# Ranked variants of a minibinder against the tRNA nuclease CdiA-2

Target, CdiA-2 from Burkholderiaceae (possibly a single domain): MLSTQAQDLVSAYLNAGVSLADANKFAAGLIQTGTTLPSRLAVNGDTELIKVVPRGMFNGDVVTPYSPYFVTRAEFDALAKLPTEQIAAKLGLPAEQAIRGAQMGFDVYSMKPLPGVEPKVFTSQVAPIQQGTYSAPGGAQQVLVPSRNQWTDPNANKIGEIKGIR

Starting binder, 85 residues: MSRLRRAVSRFFSIGVSDASLNELAHVLTFALLAYESGRLSERRFKAVKKWIVKELKRLLDWARSEGDEDLIRKAEEVIEIVRGM

Predicted starting complex, target first:
Amino acid sequence: MLSTQAQDLVSAYLNAGVSLADANKFAAGLIQTGTTLPSRLAVNGDTELIKVVPRGMFNGDVVTPYSPYFVTRAEFDALAKLPTEQIAAKLGLPAEQAIRGAQMGFDVYSMKPLPGVEPKVFTSQVAPIQQGTYSAPGGAQQVLVPSRNQWTDPNANKIGEIKGIR
Amino acid sequence: MSRLRRAVSRFFSIGVSDASLNELAHVLTFALLAYESGRLSERRFKAVKKWIVKELKRLLDWARSEGDEDLIRKAEEVIEIVRGM
């Protein structure tokens, strides 16, 4: 029996056009990224979600492929005060991305809901990650976005950079 | 199920247990849905596929440096799936 939160997340993927089999797998994966069960986050026309990626990862022309991980503006403002290594660690980035981000810094993108829609998004606290010899505590409040088709394209709205060690 | 959708489903099945592969499966799945609905041009869909292969090669380099034979095999397998799309 799936929790109500898991069922809601599966439903969000189904509504986006994902097969039931894949929707179940995506929902399980998103649940595993957090130490808290994902809960709905209310979205209105003023909602802004921020994507933080290692600098140069999207390289301009093809930005922000459809990965589901964002933060709120408020969480971003708190993260941006930290050294780059701590930003990567709190976001629970995979090892190669975390190392790249710590050294090179981050590109920062923004998206907003399209007019007239109420996208389903969810929030949870990022879980610790372990990949080989790399580990990080997580702890940032993430926003999980199952489908980007109800949002503006973040590629069109780079809002800043966080300088790396170099 | 179309040939492209089967390829994406295979990618996802291989990568579901690894955070990096799962994220890339998510990216590929939604890029394909956008392409099929006309929201993403063919040129941009090809660019996303190239980007995914680039990120998979970075993951593969990491896996090799860690000696993670299972991740090496999975990364190599999904690279070939994407290249065949």
């Amino acid at each position: 029996m799936l929790s109500t939160q898991a069922q809601d997340l599966v439903s969000a993927y189904l509504n986006a056009g994902v097969s039931l089999a894949d929707a179940n797998k995506f929902a399980a994966g998103l649940i595993q990224t957090g130490t808290t069960l994902p809960s709905r986050l209310a979205v209105n026309g003023d909602t802004e979600l921020i994507k933080v990626v290692p600098r140069g990862m999207f390289n301009g022309d093809v930005v922000t492929p459809y990965s589901p991980y964002f933060v709120t503006r408020a969480e971003f403002d708190a993260l941006a005060k930290l050294p780059t290594e701590q930003i990567a660690a709190k976001l629970g980035l995979p090892a190669e991305q975390a190392i790249r981000g710590a050294q090179m810094g981050f590109d920062v993108y923004s998206m907003k809901p399209l007019p007239g829609v109420e996208p389903k998004v969810f929030t949870s606290q990022v879980a610790p990650i372990q990949q080989g010899t790399y580990s990080a505590p997580g702890g940032a409040q993430q926003v999980l976005v199952p489908s980007r088709n109800q949002w503006t394209d973040p590629n069109a709205n780079k809002i800043g950079e966080i300088k790396g060690i170099r | 199920m179309s040939r492209l959708r089967r390829a994406v489903s295979r990618f996802f099945s291989i990568g579901v247990s690894d955070a990096s592969l799962n994220e890339l499966a998510h990216v590929l799945t939604f890029a394909l849905l956008a392409y099929e609905s006309g929201r993403l041009s063919e040129r941009r869909f090809k660019a996303v596929k190239k980007w995914i292969v680039k990120e998979l090669k970075r993951l593969l380099d990491w896996a090799r440096s860690e000696g993670d034979e299972d991740l090496i095999r999975k990364a190599e397998e999904v690279i070939e799936i994407v290249r065949g799309m």

In the starting complex, binder helix 2 lay across a largely aromatic target surface formed by Tyr13, Phe26 and the Tyr66–Pro68 loop. Binder helix 1 met the target helix bearing Asp22 and Lys25. Binder helix 3 ran from target Met57, past the charged residues Glu96 and Arg100, to Thr133 and Tyr134.

All structures and outcomes were computed, and none was measured in an assay. Each trial introduced mutations into the incumbent, the best binder so far, and the variant was ranked against it.

## Trial 1: p.His26Ile and p.Arg58Glu

With p.His26Ile and p.Arg58Glu, binding was expected to fall far below that of the incumbent, and neither mutation was kept. Binder His26, in helix 2, had hydrogen-bonded to target Tyr13 and the Tyr66 backbone while resting against Tyr13, Phe26 and Pro68. Isoleucine, whose side chain cannot form hydrogen bonds, touched only target Leu30 and Pro68. In helix 3, binder residue 58 exchanged its packing and a salt bridge to target Glu96 for a salt bridge to Arg100. Loss of the histidine contacts was a plausible cause, although the mutations were not separated.

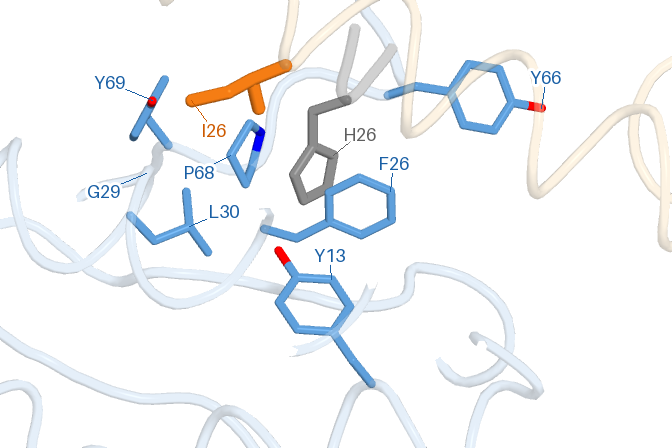
The p.His26Ile site, with the old side chain in gray, the new one in orange, and target residues including Tyr13, Phe26, Leu30 and Pro68 in blue. In every panel, a dashed line is a polar contact in that particular model; some don't hold up in repeat predictions, and the text doesn't count them.

## Trial 2: p.His26Glu and p.Arg58Ile

The prediction for p.His26Glu with p.Arg58Ile was a probable impairment, so the incumbent stood. Binder Glu26 kept the hydrogen bond to target Tyr13 and added a salt bridge to Arg148, but lost the bond to the Tyr66 backbone. Binder Ile58 lay against target Glu96 with no charge to pair with it. Either the missing bonds or the cost of placing a carboxylate among aromatic rings may have been responsible.

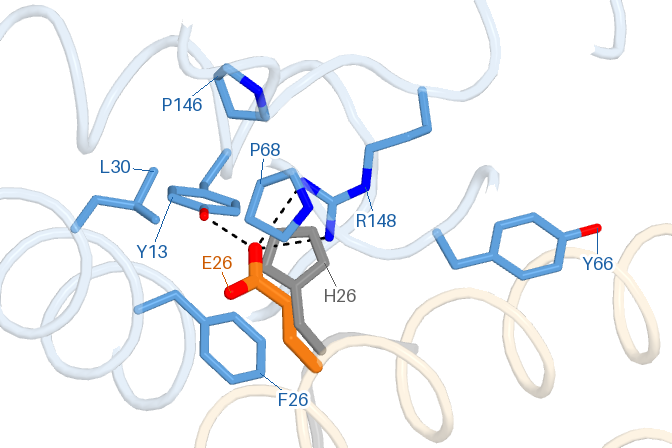
The p.His26Glu site with target Tyr13, Phe26, Tyr66 and Arg148.

## Trial 3: p.Trp51Tyr and p.Trp62Tyr

After p.Trp51Tyr and p.Trp62Tyr, the complex was predicted to be about as stable as before, and the incumbent remained. In helix 3, binder Tyr51 still contacted target Met57 and Phe58 but lacked the tryptophan's hydrogen bond to the Met57 backbone. Binder Tyr62 stayed on target Ala95 and Glu96, trading contact with Tyr134 for a bond to the Gln131 backbone. Smaller aromatic rings apparently sufficed.

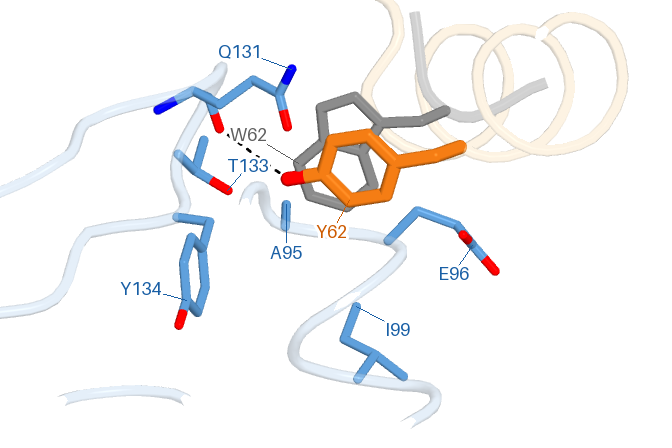
The p.Trp62Tyr site with target Ala95, Glu96, Gln131 and Tyr134.

## Trial 4: p.His26Lys and p.Phe30Trp

Once p.His26Lys and p.Phe30Trp were introduced, binding was expected to decrease, and the pair was discarded. Binder Lys26 left the histidine's partners for target Gly29, Leu30 and a hydrogen bond to Tyr69. One turn along helix 2, binder Trp30 retained target Tyr66, Pro146 and Ser147 but lost Tyr13, Ala16 and Val18. Binder Glu23 also parted from target Ser67, and binder Ala31 from target Tyr66, suggesting that the helix sat less snugly.

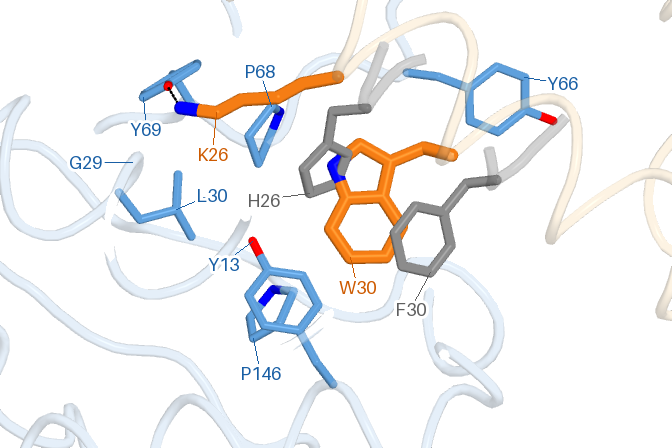
The p.Phe30Trp and p.His26Lys sites with target Tyr13, Leu30, Tyr66 and Tyr69.

## Trial 5: p.Asn22Gly and p.Glu66Lys

The computed effect of p.Asn22Gly with p.Glu66Lys was probably neutral, and neither was adopted. Binder Asn22, in helix 2, had only grazed target Phe26 and Gly29, whereas binder Glu66, in helix 3, had hydrogen-bonded to the side chain and backbone of target Thr133. Neither replacement made a persistent contact, so those bonds appeared dispensable.

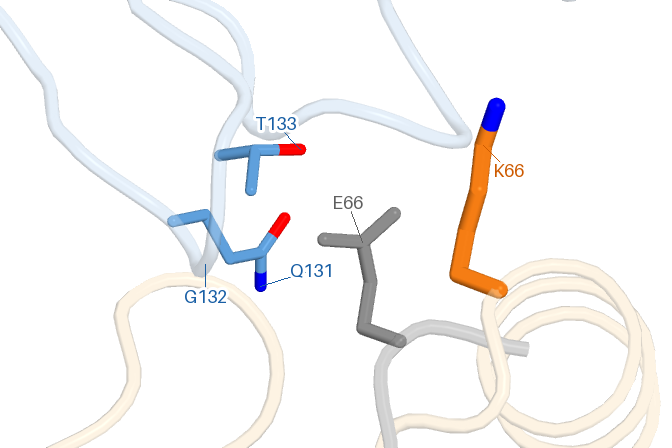
The p.Glu66Lys site with target Gln131, Gly132 and Thr133.

## Trial 6: p.Ala19Lys

Owing to p.Ala19Lys, the complex was predicted to strengthen, and this variant became the incumbent. Binder Ala19, in helix 2, had made no lasting contact. Lysine reached target Thr33, Tyr69 and Ile129 and hydrogen-bonded to the Gly92 backbone. The gain belonged to this single mutation, probably because lysine combines a long aliphatic stem for packing with an amine suited to a backbone carbonyl.

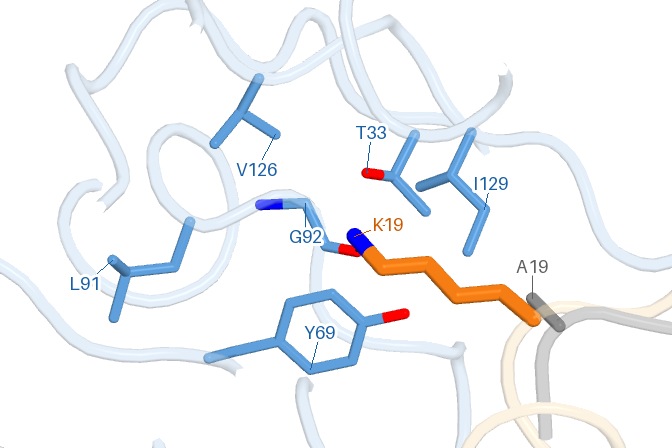
The p.Ala19Lys site with target Thr33, Tyr69, Gly92 and Ile129.

## Trial 7: p.Ser17Gly and p.Ser20Ala

With p.Ser17Gly and p.Ser20Ala added, binding was expected to increase over the incumbent, and both were carried forward. Binder loop residue 17 brushed target Gln32 before and after. Binder Ala20, in helix 2, stayed against target Pro94 but gave up the serine's hydrogen bond to Gln131. Elsewhere, binder Glu23 gained a salt bridge to target Lys51, and binder Trp51 reached target Val62. A flexible glycine in the loop and a helix-favoring alanine may have let the binder settle better, but their contributions were not separated.

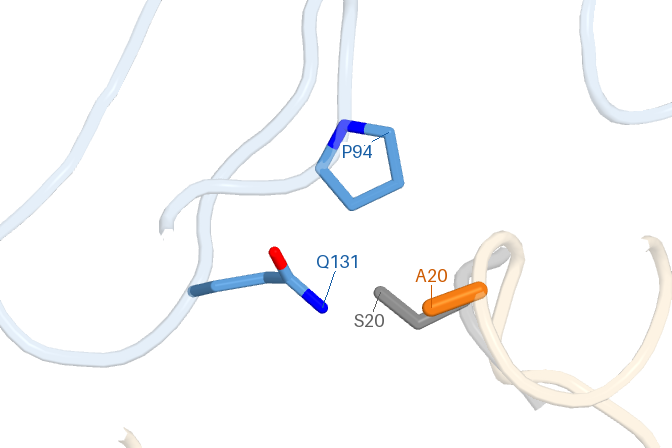
The p.Ser20Ala site with target Pro94 and Gln131.

## Trial 8: p.Phe12Val and p.Arg58Asp

The prediction for p.Phe12Val with p.Arg58Asp was a probable improvement, and the variant replaced the incumbent. In helix 1, binder Val12 contacted target Asp22, Lys25 and Phe26, as the bulkier phenylalanine had. Binder Asp58 formed a salt bridge to target Arg100, which had previously faced a like charge, but now had a like-charged neighbor of its own in Glu96.

Binder Val16, Ala25 and Arg44 gained contacts with target Lys25, Phe26 and Asp153, respectively, while binder Val27 lost target Pro65 and binder Trp62 lost target Glu96. The shorter side chains may have allowed a closer fit, although neither could be credited alone.

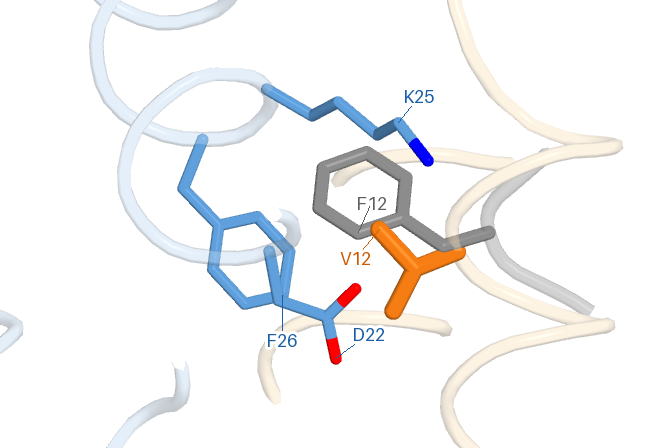
The p.Phe12Val site with target Asp22, Lys25 and Phe26.

## Trial 9: p.Val16Ile and p.Arg44His

Following p.Val16Ile and p.Arg44His, the modelled complex held about as well as before, leaving the incumbent in place. Binder loop residue 16 still lay against target Lys25. In helix 3, binder His44 lost the arginine's salt bridge to target Asp153 and only skimmed Val62. The bridge from binder Glu23 to target Lys51 also disappeared, suggesting that neither ion pair was essential.

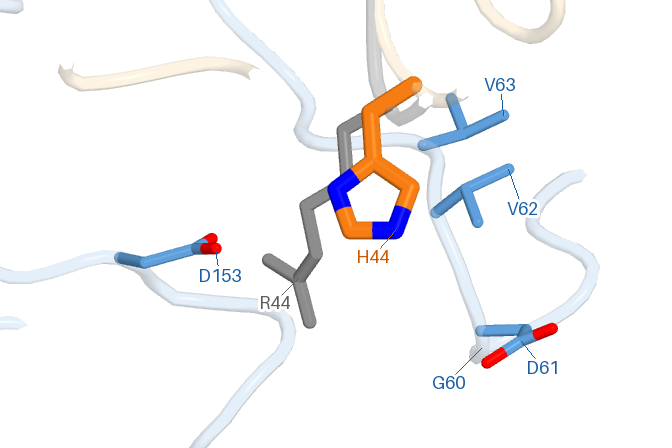
The p.Arg44His site with target Asp61, Val62 and Asp153.

## Trial 10: p.Asp58Leu

Once p.Asp58Leu was made, binding was expected to stay level with the incumbent, which was retained. Binder Leu58 gave up the salt bridge to target Arg100 and instead leaned on Glu96, without the aspartate's charge repulsion. Binder Lys54 also no longer lay close to target Arg100. The lost attraction and the relieved repulsions may have cancelled.

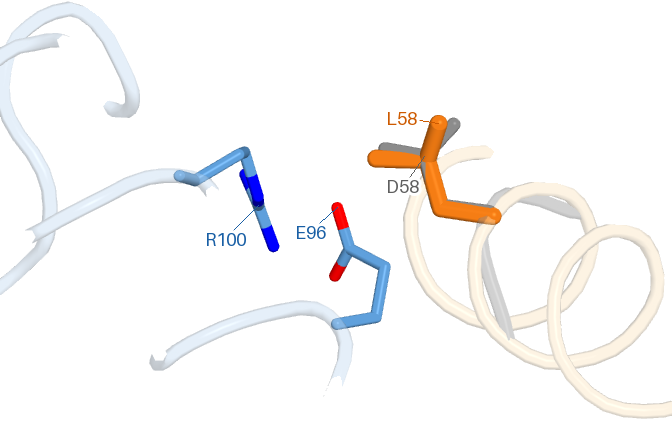
The p.Asp58Leu site with target Glu96 and Arg100.

## Trial 11: p.Val27Glu and p.Phe30Trp

The computed result of p.Val27Glu with p.Phe30Trp was a probable impairment, and both were dropped. In helix 2, binder Val27 had rested on target Tyr66 and Ser67; glutamate hydrogen-bonded to their backbone and packed against Pro65 and Tyr66. Binder Trp30 lost target Tyr13, Arg148 and Asn149. Target Tyr66 also lost its backbone bond to binder His26 and its contact with binder Ala31. Larger side chains may have crowded this loop, and burying a charge could have added to the cost.

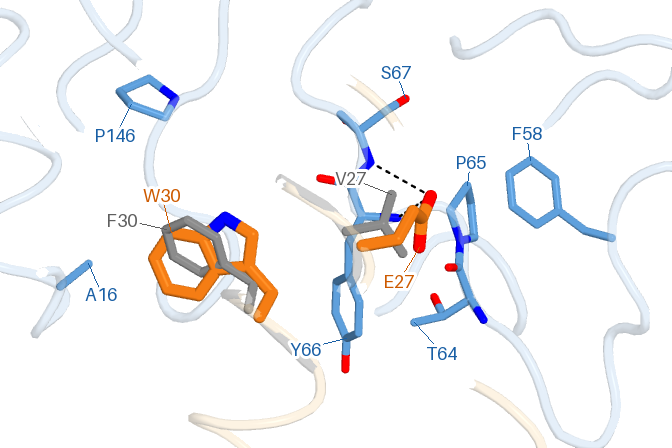
The p.Phe30Trp and p.Val27Glu sites with target Ala16, Pro65, Tyr66 and Ser67.

## Trial 12: p.Phe30Val and p.Leu40Ile

After p.Phe30Val and p.Leu40Ile, the predicted strength of the complex was about the same, and the incumbent stood. Binder Val30 kept only target Tyr66 from the phenylalanine's broad set of partners, and binder loop residue 40 remained at the fringe of that tyrosine. Binder His26 gained contact with target Pro146. The contacts did not explain why losing so much packing cost so little.

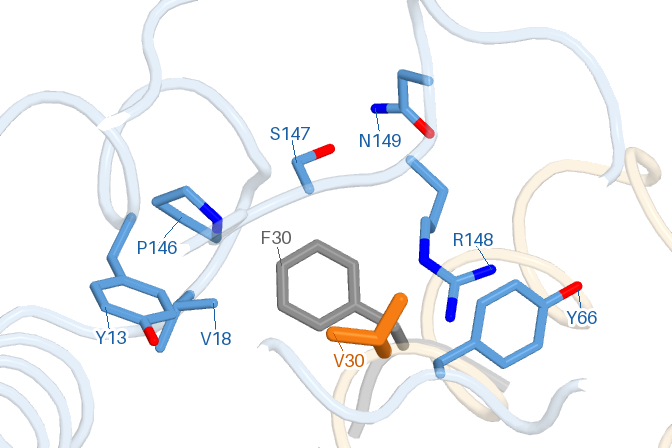
The p.Phe30Val site with target Tyr13, Val18, Tyr66 and Ser147.

## Trial 13: p.Asp58Trp and p.Trp62Phe

With p.Asp58Trp and p.Trp62Phe, binding was expected roughly to match the incumbent, and neither was kept. Binder Trp58 lay against target Arg100 in place of the salt bridge. Binder Phe62 retained target Ala95 and exchanged Tyr134 for Ile99 and Gln131, while binder Arg44 moved from target Asp153 to Val63. New packing may have compensated for the lost ion pairs.

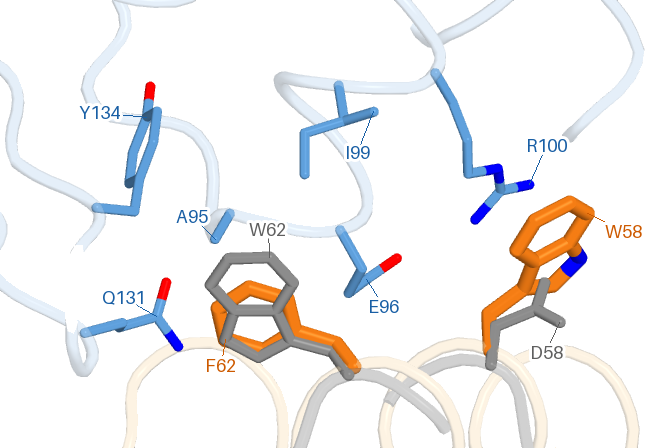
The p.Trp62Phe and p.Asp58Trp sites with target Ala95, Ile99, Arg100 and Tyr134.

## Trial 14: p.Ser13Asp and p.Phe30Tyr

The prediction for p.Ser13Asp with p.Phe30Tyr was a probable tie, so the incumbent remained. In helix 1, binder residue 13 replaced a hydrogen bond to target Lys25 with a salt bridge. Binder Tyr30 kept target Tyr13, Ala16 and Tyr66, shed its other packing partners and hydrogen-bonded to the Pro146 backbone. These exchanges appeared to balance.

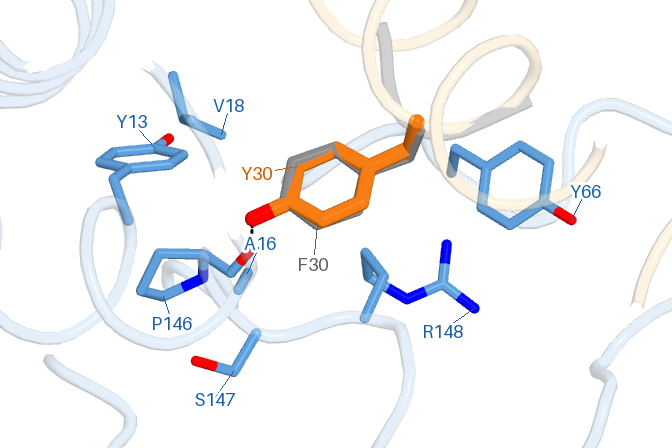
The p.Phe30Tyr site with target Tyr13, Ala16, Tyr66 and Pro146.

## Trial 15: p.Trp51Phe

Following p.Trp51Phe, the complex was predicted to hold much as before, and the mutation was not adopted. Lacking the indole nitrogen, binder Phe51 lost the bond to the target Met57 backbone. It kept contact with target Thr64 and shifted from Met57 and Val62 to Phe58 and Val63. Binder Glu23 also lost its bond to target Gln97. As with tyrosine at this position, aromatic packing seemed sufficient.

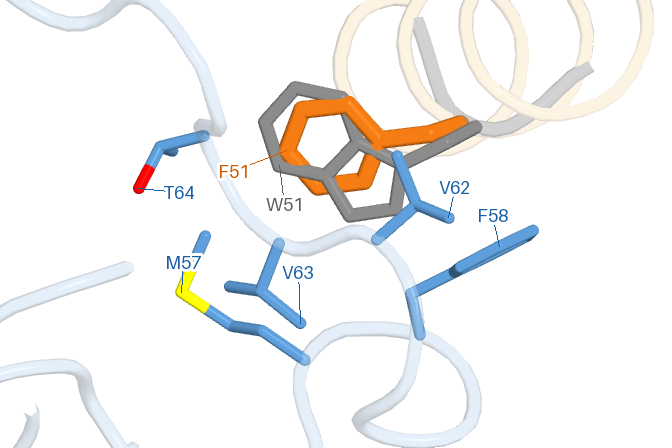
The p.Trp51Phe site with target Met57, Phe58, Val63 and Thr64.

## Trial 16: p.His26Trp and p.Trp62Gln

Once p.His26Trp and p.Trp62Gln were introduced, binding was expected to decrease sharply, and the incumbent was retained. Binder Trp26 packed more widely and kept the bond to the target Tyr66 backbone, but lost the bond to Tyr13. Nearby, binder Glu23, Val27 and Phe30 lost target Lys51, Ser67 and Ser147, respectively. Binder Gln62 touched target Ala95, Glu96 and Ile99 but no longer Tyr134. The bulky indole may have displaced helix 2, although removal of the ring at binder position 62 could also have contributed.

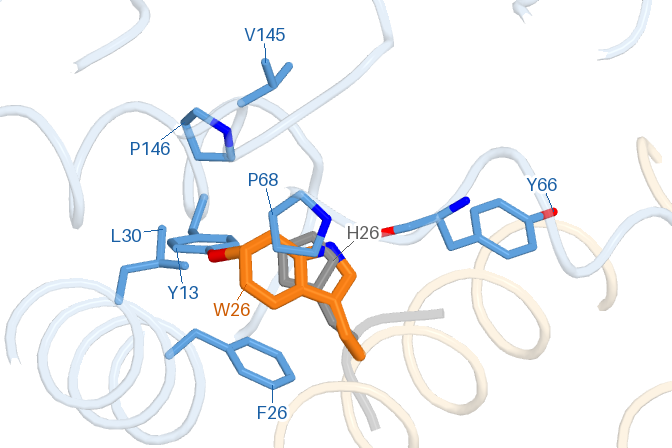
The p.His26Trp site with target Tyr13, Phe26, Tyr66 and Pro146.

## The highest-ranked design

Final binder: MSRLRRAVSRFVSIGVGDKALNELAHVLTFALLAYESGRLSERRFKAVKKWIVKELKDLLDWARSEGDEDLIRKAEEVIEIVRGM

This design carried p.Phe12Val, p.Ser17Gly, p.Ala19Lys, p.Ser20Ala and p.Arg58Asp. It ranked far above the starting binder, and its interface was predicted with confidence.

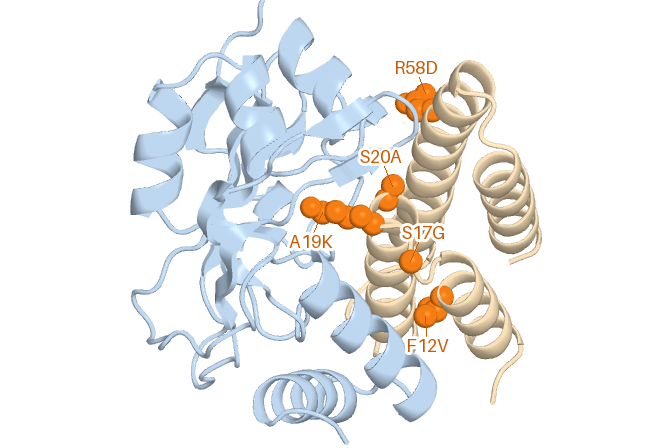
The whole final complex, with the target in pale blue, the binder in pale orange and the side chains that differ from the start as orange spheres.

## What the predictions favored

Binder helix 2 appeared to carry the interface. The predictions favored histidine at position 26, the only residue tried there that bonded to both target Tyr13 and the Tyr66 backbone. They also favored binder Lys19, reaching toward target Tyr69 and Gly92. Binder Val27 and Phe30 covered target Tyr66, with valine or tyrosine tolerated at position 30. Binder Glu23 made polar contacts with target Lys51, Ser67 and Gln97 but was never varied.

Around this core, small binder residues were favored in pairs: Gly17 with Ala20, and Val12 with Asp58. Helix 3 was more permissive, accepting different aromatic rings at positions 51 and 62 and leucine or tryptophan at 58. Individual peripheral salt bridges seemed to matter little.

The predictions argued against isoleucine, glutamate, lysine or tryptophan at binder position 26, tryptophan at 30 and glutamate at 27. Each was tested alongside a second mutation, so the recurring results, for replacing His26 and for introducing Trp30, were the firmest warnings.